# Antibody contacts on an M48 family peptidase

The target is an M48 family peptidase from Chloroflexota, possibly a single domain of the full protein. The site is mostly helical. It takes in a helix near the N terminus, the short loop after it, and neighboring helices on either side.

Target sequence: MDRTVLRSLVDCWAERLGATVRQVRVQRMRRKWASLSSKGTLTLAQDLLTLPQDLVEYAICHELLHQRFPDHSRGFQAMLSAWLPDWQARERRLMARMVS

Starting antibody Fv: VH: EVQLQQSGPELVKPGASVKISCKASGYTLTVSFMNWMKQSPEKSLEWIGEIYTYSGSTTDNQKFKAKATLTVDKSSSTAYMQLKSLTSEDSAVYYCARGSRYYWGQGTSVTVSS VL: DIVLTQSPASLAVSLGQRATISCRASESLKGPLADRLQWYQQKPGQPPKVLIYAAKKLKSGVPARFSGSGSGTDFSLNIHPVEEDDIAMYFCQQGVTPRPTFGGGTKLEIK

In silico complex, binder last:
């Protein structure tokens, strides 16, 4: 995935969800596909960017919603279902790729 | 500068269809949500639906589900809304708007007359 | 659907005075990360133009005499001082859900 397209994707979903992202970084991550710092730095795994864009979108939405919902409570899942209705299918596909 | 250019006014007969275009310039229409709104005379704005330009996926207001079809042509950076089975109740100004409705097209007037 | 009720429907204000427009929501507009309310100005023959987003944040290029206040279900747009260029319709809009809705509008006139 092109870094220009990646930044557009992050900006699009941050705007849609009303989230703040100050910086986007891409680096090697061993245990996570994405993380979001309290200072608004969204870090994405380098390997994530080799995956289909709909999985990248899921990882971004998931991390952005954690700004309000720190766990995977009913509230988190309800918001994710509202904004990304097929998220469970995307999650299953993404989790399958964690098995190397 | 982001600009959304809509197609011109439509005067049509009842029962006809119309296809309104919304061409984006100043950015590429690769990863965006394009919204459509209806504004009837003397009424508030109503949201018709949106299309995610990357996948072509839509989210529709059920009120307009049978009336409006949203599409996008990424190669021309143009979004479309087709309105079918037009009645006088469909006479309105229709707007496209990007994202969370920060940038709007100039509007397309549709007049349905017998 | 979340209903947005604007008041008043029409408002006449003298130049230099304060105009206050109210928007009340049938449900909380607290979204994932911010209050999801926007204010628009619409002049005749023109599309709506965003003035305020996230309830209180001024859109770039909008004069500082416009301000937004409120939270939850009760919000206000303030214009002070009112200028002749402010004659327009004003709408609130919620985006706390994927299905946005709009207020009925408030017409601002100069006395």
């Amino acid at each position: 995935m092109d870094r220009t397209v990646l930044r557009s994707l992050v900006d699009c979903w941050a705007e849609r969800l009303g989230a703040t992202v100050r910086q986007v970084r891409v680096q090697r991550m061993r245990r996570k596909w994405a993380s979001l710092s309290s200072k608004g730095t969204l870090t994405l795994a380098q390997d994530l960017l080799t995956l289909p864009q709909d999985l990248v979108e899921y990882a971004i939405c998931h991390e952005l919603l954690h700004q309000r919902f720190p766990d995977h409570s009913r509230g988190f899942q309800a918001m994710l279902s509202a904004w990304l209705p097929d998220w469970q299918a995307r999650e299953r596909r993404l989790m399958a790729r964690m098995v190397s | 500068e982001v600009q959304l250019q809509q197609s011109g006014p439509e005067l049509v007969k009842p029962g006809a269809s119309v296809k309104i275009s919304c061409k984006a310039s100043g950015y590429t229409l690769t990863v965006s949500f394009m919204n459509w709104m209806k504004q009837s005379p003397e009424k508030s704005l109503e949201w018709i639906g949106e299309i995610y330009t990357y996948s072509g996926s839509t989210t529709d207001n059920q009120k307009f589900k049978a009336k409006a079809t949203l599409t996008v042509d990424k190669s021309s950076s143009t979004a479309y809304m087709q309105l079918k089975s037009l009645t006088s109740e469909d006479s309105a100004v229709y707007y496209c708007a990007r994202g969370s409705r920060y940038y709007w097209g100039q509007g397309t007037s549709v007049t349905v007359s017998s | 659907d979340i209903v947005l009720t604007q008041s008043p429907a029409s408002l006449a204000v003298s130049l230099g005075q304060r105009a206050t427009i109210s928007c009340r929501a049938s449900e909380s507009l607290k979204g994932p990360l911010a209050d999801r309310l926007q204010w628009y100005q619409q002049k005749p023959g023109q599309p709506p133009k965003v003035l305020i987003y996230a309830a209180k944040k001024l859109k770039s290029g909008v004069p500082a005499r416009f301000s937004g206040s409120g939270s939850g279900t009760d919000f206000s747009l303030n214009i002070h001082p009112v200028e002749e260029d402010d004659i327009a319709m004003y709408f609130c809009q919620q985006g706390v859900t994927p299905r946005p809705t709009f207020g009925g509008g408030t017409k601002l006139e100069i006395k």

All structures and binding effects described here are computed, and none is an experimental measurement. Antibody residues are marked heavy or light and numbered sequentially along each chain, while residues without a chain name belong to the target. Each candidate is made from the best design so far, called the parent, and compared with it.

## The heavy-chain loops and the helix around R16

Candidate 1 combines heavy S32Y, heavy E50D, heavy Y54A and light V96K. In the parent, heavy E50 forms a salt bridge with R16 and heavy Y54 rests against Q53, while heavy S32 and light V96 graze C12 and W83, respectively. Computed binding goes down sharply, and no reliable pose emerges. The shorter aspartate may fail to reach R16, and alanine gives up the ring beside Q53, but the effects cannot be separated.

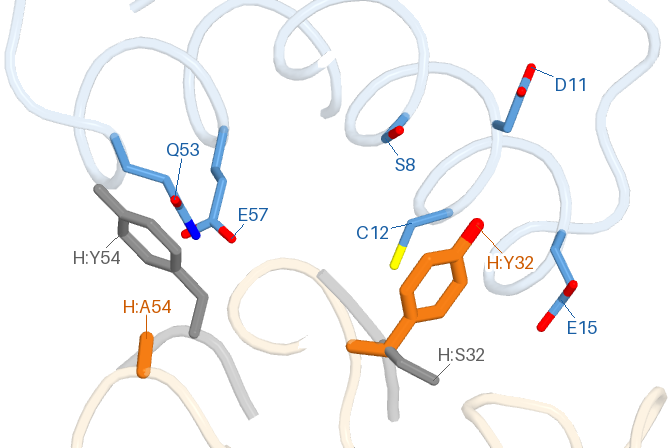
Heavy Y54A and heavy S32Y near S8, C12, Q53 and E57, with old side chains gray, new ones orange and target residues blue. Dashes in these pictures mark polar contacts in a single prediction; the text follows the consensus of the predictions, so the two can differ.

Candidate 2 carries heavy F33Q with light G31H, light A34Y and light T97F. Heavy F33 lies against C12, W13 and R16, and the light G31 backbone hydrogen-bonds to R68. Light A34 brushes G18, as light T97 does W83. The modelled interface deteriorates badly, leaving the antibody's placement uncertain. Lost aromatic packing and crowding from the larger light-chain residues are both plausible causes.

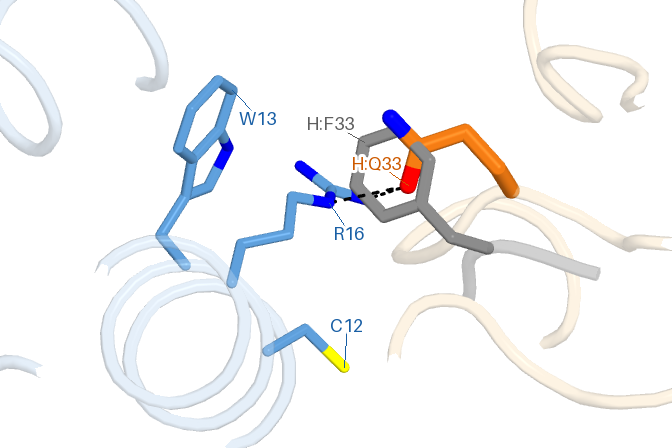
Heavy F33Q beside C12, W13 and R16.

In candidate 3 the replacements are heavy E50R, heavy Y52H and light R36K. Heavy E50 pairs with R16, heavy Y52 hydrogen-bonds to W13 and E57, and light R36 bonds to the R16 backbone and touches G18. Computed binding drops steeply, with no dependable structure to inspect. Putting a positive charge in place of R16's acidic partner is one likely contributor.

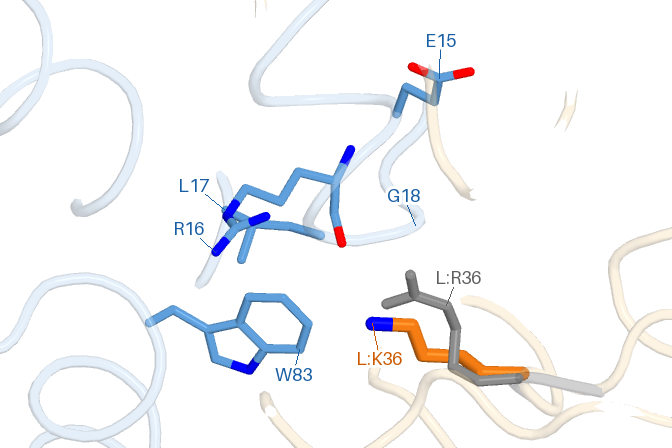
Light R36K, laid onto the parent's pose, near E15, R16, L17 and G18.

Candidate 4 makes only heavy F33Y, adding a hydroxyl to the ring that meets C12, W13 and R16. The modelled interface improves, and this becomes the parent. The tyrosine stays against W13 and R16. Elsewhere, heavy Y52 gains contact with R90 and heavy Y54 with D54, while light G31 loses its bond to R68. The hydroxyl shows no target hydrogen bond here, so the benefit may come from how the neighboring loops settle.

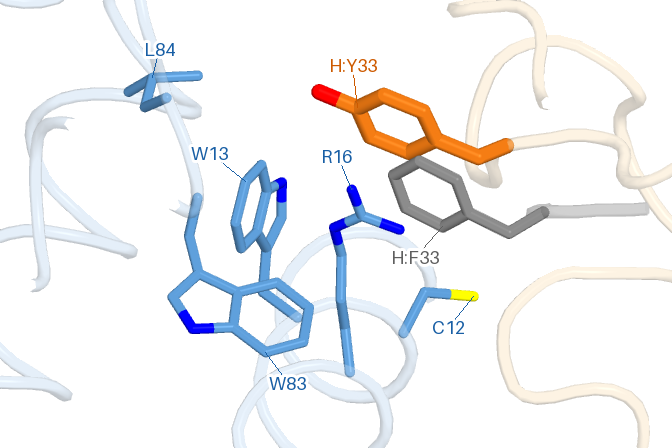
Heavy F33Y with C12, W13, R16 and W83.

Candidate 5 tests light R36Q. The parent's arginine hydrogen-bonds to the backbone of E15 and R16 and touches G18. Computed binding goes down. The glutamine bonds to the L17 backbone instead, and heavy S100 loses its bond to E15, although light G31 regains R68. Carbonyls at the end of a helix are good hydrogen-bond acceptors, and letting go of these probably costs more than the new contacts return.

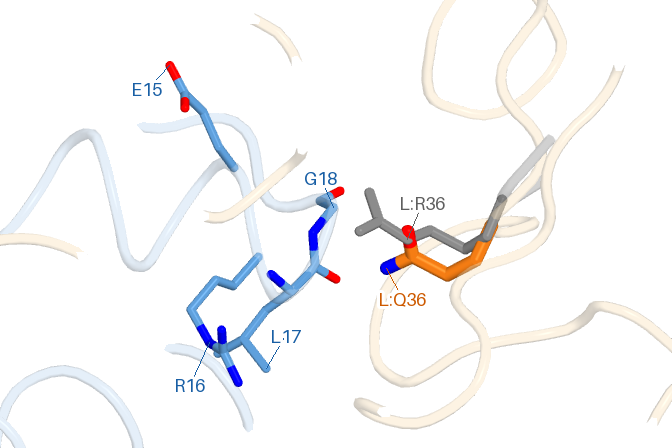
Light R36Q beside E15, R16, L17 and G18.

Heavy Y54S, in candidate 6, removes a ring that covers Q53 and D54. The modelled interface deteriorates severely, and the complex can no longer be predicted with confidence. As the only replacement, it points to the tyrosine as an important support, presumably through a broad surface that serine cannot supply.

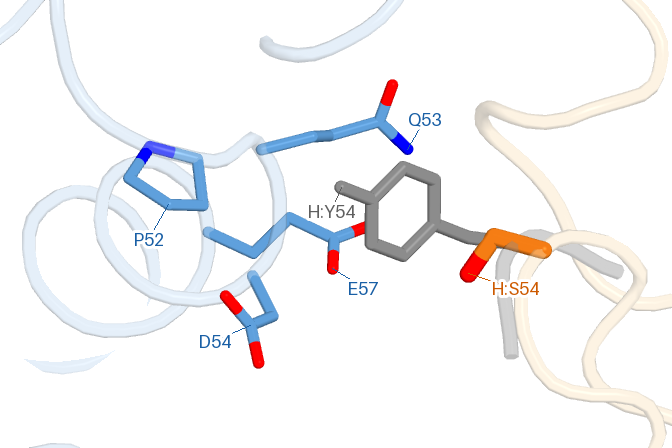
Heavy Y54S near P52, Q53, D54 and E57.

## The G18 loop and the adjoining helix

Candidate 7 brings together heavy T28I, heavy S100V, light P32V and light A34N. Heavy S100 hydrogen-bonds to the E15 backbone, and light P32 sits against L17 and R68. Heavy T28 only skims V5, as light A34 does G18. Computed binding goes up, and all four replacements carry forward.

Light V32 now makes a backbone-to-backbone hydrogen bond with L17 and nestles among L17, A19, L65 and Q67. Light N34 meets G18, heavy V100 covers E15 and R16, and heavy Y33 gains a bond to E57. Heavy I28 has no stable contact. Valine has the backbone NH that proline lacks, which may help CDR-L1 pair with the target, though no single replacement can be credited.

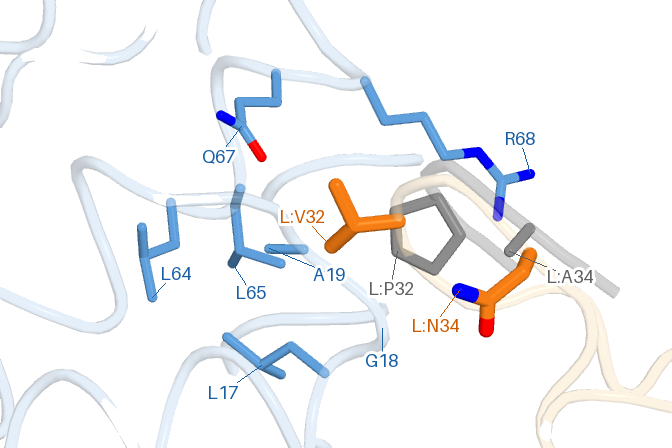
Light P32V and light A34N among L17, G18, A19, L65 and Q67.

Candidate 8 introduces heavy Y33Q, heavy Y102F, light T97D and light P98F. Heavy Y33 touches C12 and R16 and bonds to E57, while light P98 leans on A82 and W83. Heavy Y102 and light T97 have only marginal contact with E15 and W83, respectively. A large fall in computed binding follows, and the pose is unresolved. Losing the heavy Y33 ring or putting more bulk against W83 could each contribute.

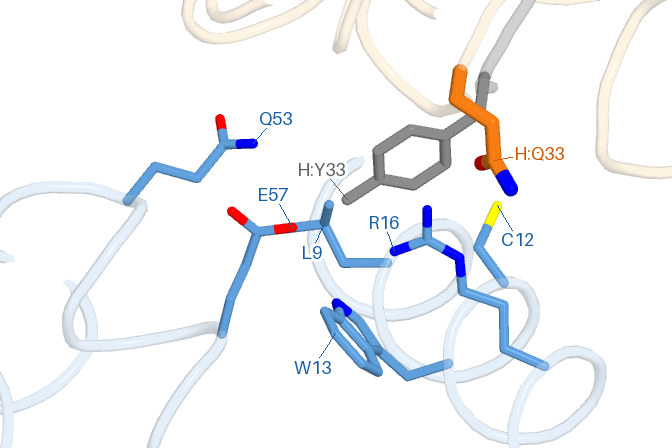
Heavy Y33Q near C12, W13, R16 and E57.

Candidate 9 restores two starting residues with light V32P and light N34A, and adds light R36K. These positions hold the bond to L17, the packing on G18 and the bonds to the E15 and R16 backbone. The modelled interface deteriorates greatly. Proline touches L17, L65 and M79 but loses the backbone bond, and alanine hardly reaches G18. Lysine keeps the arginine's hydrogen bonds without its packing on L17 and G18. This suggests that the close fit along the loop matters, although the lysine may share the blame.

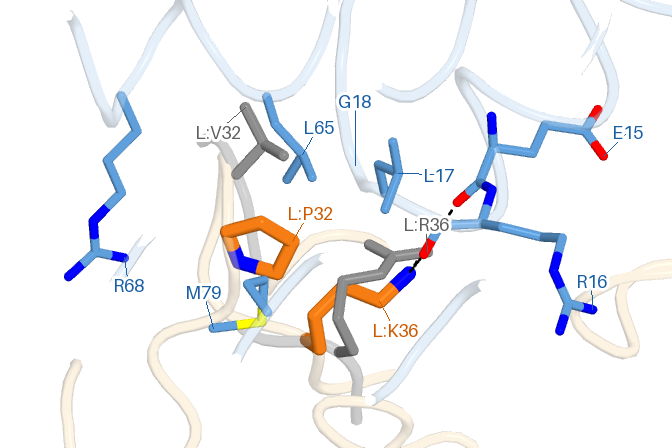
Light V32P and light R36K with E15, R16, L17, L65 and M79.

For candidate 10, heavy Y33R joins light L33T and light T97V. Heavy Y33 contacts C12, R16 and E57, light L33 pairs with the G18 backbone and touches A19 and Q67, and light T97 grazes W83. Computed binding is about unchanged. Heavy R33 forms a salt bridge with E57 but sits close to the positive R16. Light T33 adds hydrogen bonds to G18 and T20, and light V97 stays peripheral. Repulsion and the cost of burying polar groups may cancel the gains, and the parent stays.

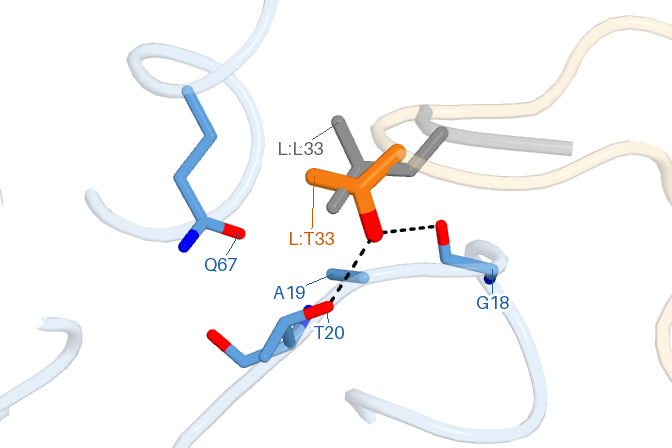
Light L33T beside G18, A19, T20 and Q67.

Candidate 11 repeats light R36Q in the current parent, where the arginine bonds to the E15 and R16 backbone and touches L17 and G18. The modelled interface holds about steady, and the replacement is not kept. Unlike in candidate 5, glutamine preserves those hydrogen bonds, along with the G18 contact. The altered loops may now position the shorter side chain within reach.

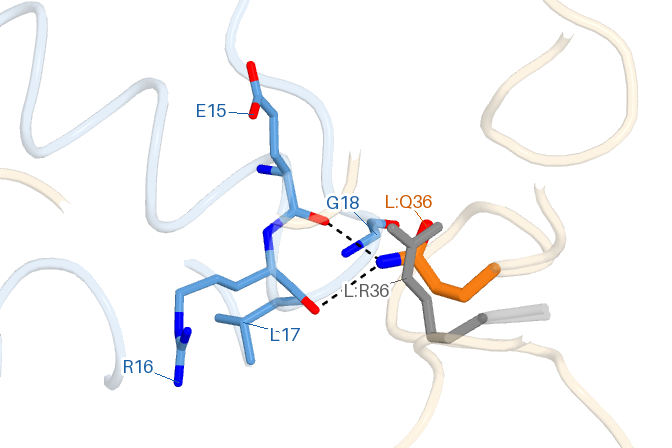
Light R36Q against the stretch from E15 to G18.

Candidate 12 has heavy Y33E, heavy Y52T and light G31Y. Heavy Y33 engages C12, R16 and E57, heavy Y52 lies on L9 and Q53, and the light G31 backbone bonds to R68. Computed binding goes far down, without a trustworthy pose. Possible reasons include the loss of both rings, a new negative charge near E57, and too little room for tyrosine at the glycine position.

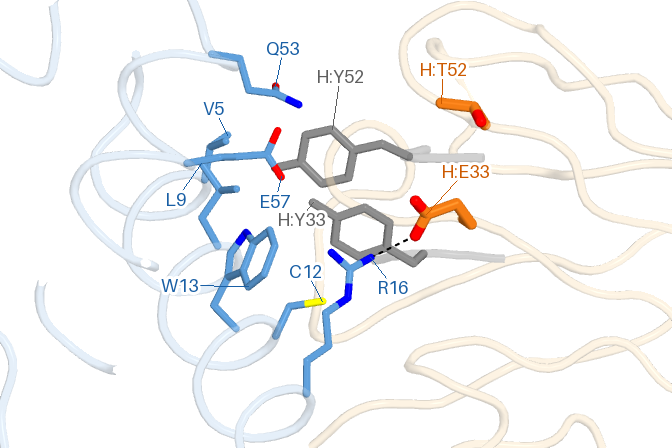
Heavy Y33E and heavy Y52T near L9, R16, Q53 and E57.

Heavy Y102R, in candidate 13, replaces a CDR-H3 tyrosine that scarcely reaches E15. Computed binding stays about level, so the parent remains. The arginine lies against E15 and forms a salt bridge with it, but an ion pair at the edge of an interface may gain little over contact with water.

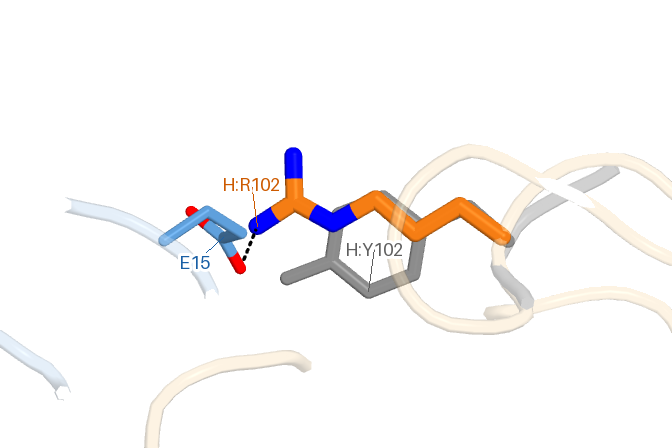
Heavy Y102R next to E15.

Candidate 14 combines heavy T53P, light K30L and light R36Q. Heavy T53 has no persistent target contact, light K30 touches R68 and bonds to it through the backbone, and light R36 holds the E15 and R16 backbone. The modelled interface improves, making this the new parent.

Light L30 and light Q36 keep those interactions, and heavy P53 remains off the target. Heavy I28 now reaches T4 and V5 and the heavy T30 backbone bonds to Q53, while heavy Y33 loses C12 and E57. The contacts do not clearly explain the gain. Proline may stiffen CDR-H2, and less positive charge near R16 and R68 may help, though light R36Q alone made little difference in candidate 11.

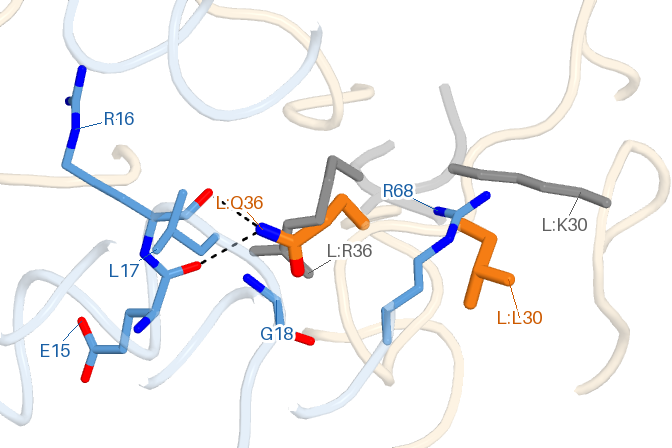
Light R36Q and light K30L with E15, R16, G18 and R68.

## The flanks near T4, R68 and W83

Candidate 15 contains heavy Y52I, light L30Y, light G31F and light V96D. Heavy Y52 hydrogen-bonds to Q53 and E57, the backbones of light L30 and light G31 bond to R68, and light V96 brushes W83. The modelled interface deteriorates sharply, and no clear binding position is found. Isoleucine cannot make the tyrosine's hydrogen bonds, and the added rings may distort CDR-L1.

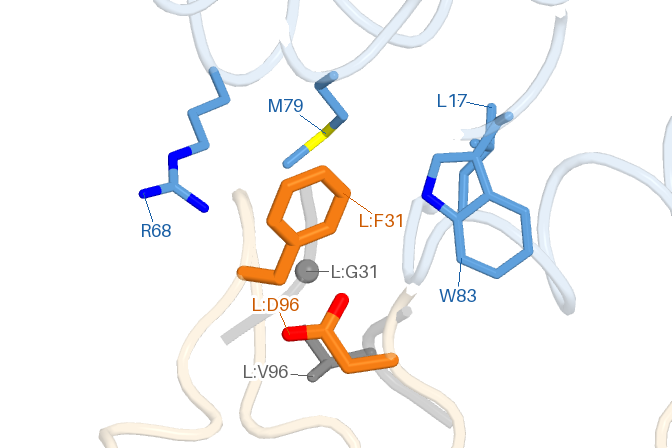
Light G31F and light V96D, laid onto the parent's pose, near L17, R68, M79 and W83.

In candidate 16, heavy S32M and light T97M accompany heavy V100K. The first two positions only skim C12 and W83, respectively, whereas heavy V100 covers E15 and R16. Computed binding goes down. Heavy M32 gains packing on C12 and light M97 remains marginal, but heavy K100 touches only E15, and light Q36 loses its bonds to the E15 and R16 backbone. As in candidate 5, a looser hold on the helix end is a plausible cause.

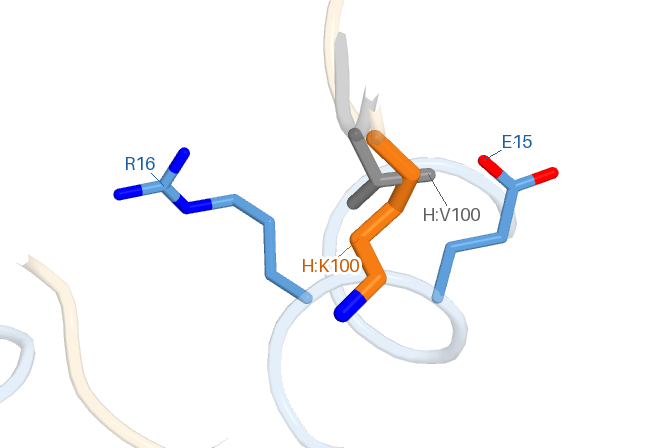
Heavy V100K beside E15 and R16.

Candidate 17 enlarges three side chains with heavy I28F, heavy V31W and light P98F. Heavy I28 rests on T4 and V5, heavy V31 on S8 and L9, and light P98 on A82 and W83. Computed binding goes down by a wide margin, and the pose shifts. Heavy F28 has no stable contact, heavy W31 meets T4 and S8, and light F98 keeps only W83. Heavy Y52 also loses its bonds to Q53 and E57, suggesting that the extra bulk pushes the antibody out of register.

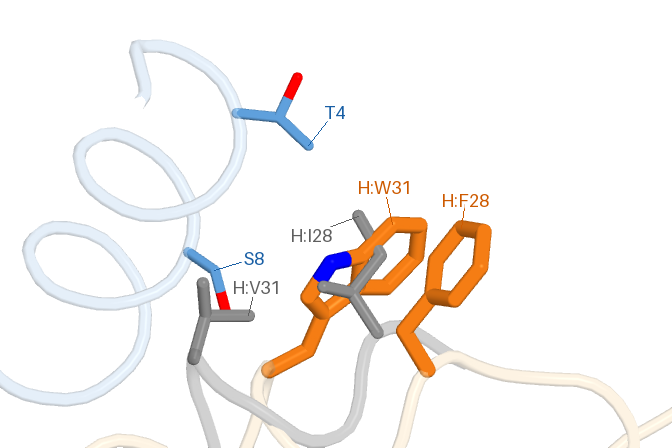
Heavy V31W and heavy I28F near T4 and S8, with the parent laid onto the new pose.

Candidate 18 makes heavy V100Q, heavy Y102H, light T97W and light P98I. Heavy V100 contacts E15 and R16, and light P98 contacts A82 and W83, while heavy Y102 and light T97 just reach E15 and W83, respectively. The modelled interface shows little change, and the parent is retained. Heavy Q100 and light I98 keep the same partners, heavy H102 stays marginal, and light W97 adds packing on M79 and A82. These positions appear to allow some variety when the existing contacts survive.

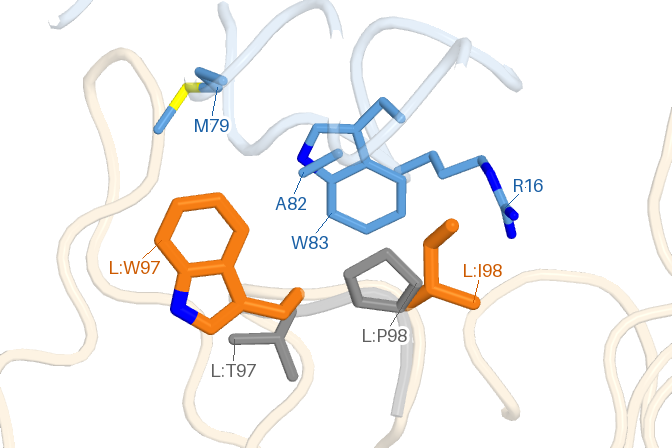
Light P98I and light T97W with R16, M79, A82 and W83.

## The whole interface

The best design is candidate 14, whose computed binding is far above that of the starting antibody. It carries heavy T28I, F33Y, T53P and S100V, together with light K30L, P32V, A34N and R36Q.

Final sequence: VH: EVQLQQSGPELVKPGASVKISCKASGYILTVSYMNWMKQSPEKSLEWIGEIYPYSGSTTDNQKFKAKATLTVDKSSSTAYMQLKSLTSEDSAVYYCARGVRYYWGQGTSVTVSS VL: DIVLTQSPASLAVSLGQRATISCRASESLLGVLNDQLQWYQQKPGQPPKVLIYAAKKLKSGVPARFSGSGSGTDFSLNIHPVEEDDIAMYFCQQGVTPRPTFGGGTKLEIK

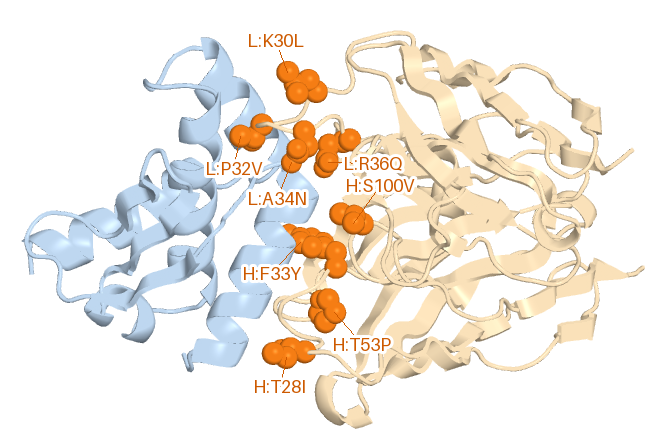
The final complex, with the target pale blue, the antibody pale orange and side chains that differ from the start as orange spheres.

On the heavy chain, the predictions favor tyrosines at positions 33, 52 and 54, facing R16, Q53 and E57, with acidic heavy E50 paired to R16. Single replacements support heavy Y33 and heavy Y54, while the case for the others rests on combined changes. Aliphatic side chains at heavy 28, 31 and 100 suit the surface of the first helix.

On the light chain, they favor a CDR-L1 whose backbone bonds to R68, L17 and G18, with leucine at light 30, glycine at light 31, valine at light 32 and asparagine at light 34. Light 36 does best as a hydrogen-bond donor that reaches the E15 and R16 backbone, and it need not be charged. A compact nonpolar residue at light 98 fits A82 and W83.

The predictions argue against shrinking heavy Y54 or loosening the hold on the helix end. Combinations that put large rings at heavy 28, heavy 31, light 31 or light 98 also fare poorly, and candidates with an extra salt bridge to E15 or E57 show no clear predicted gain.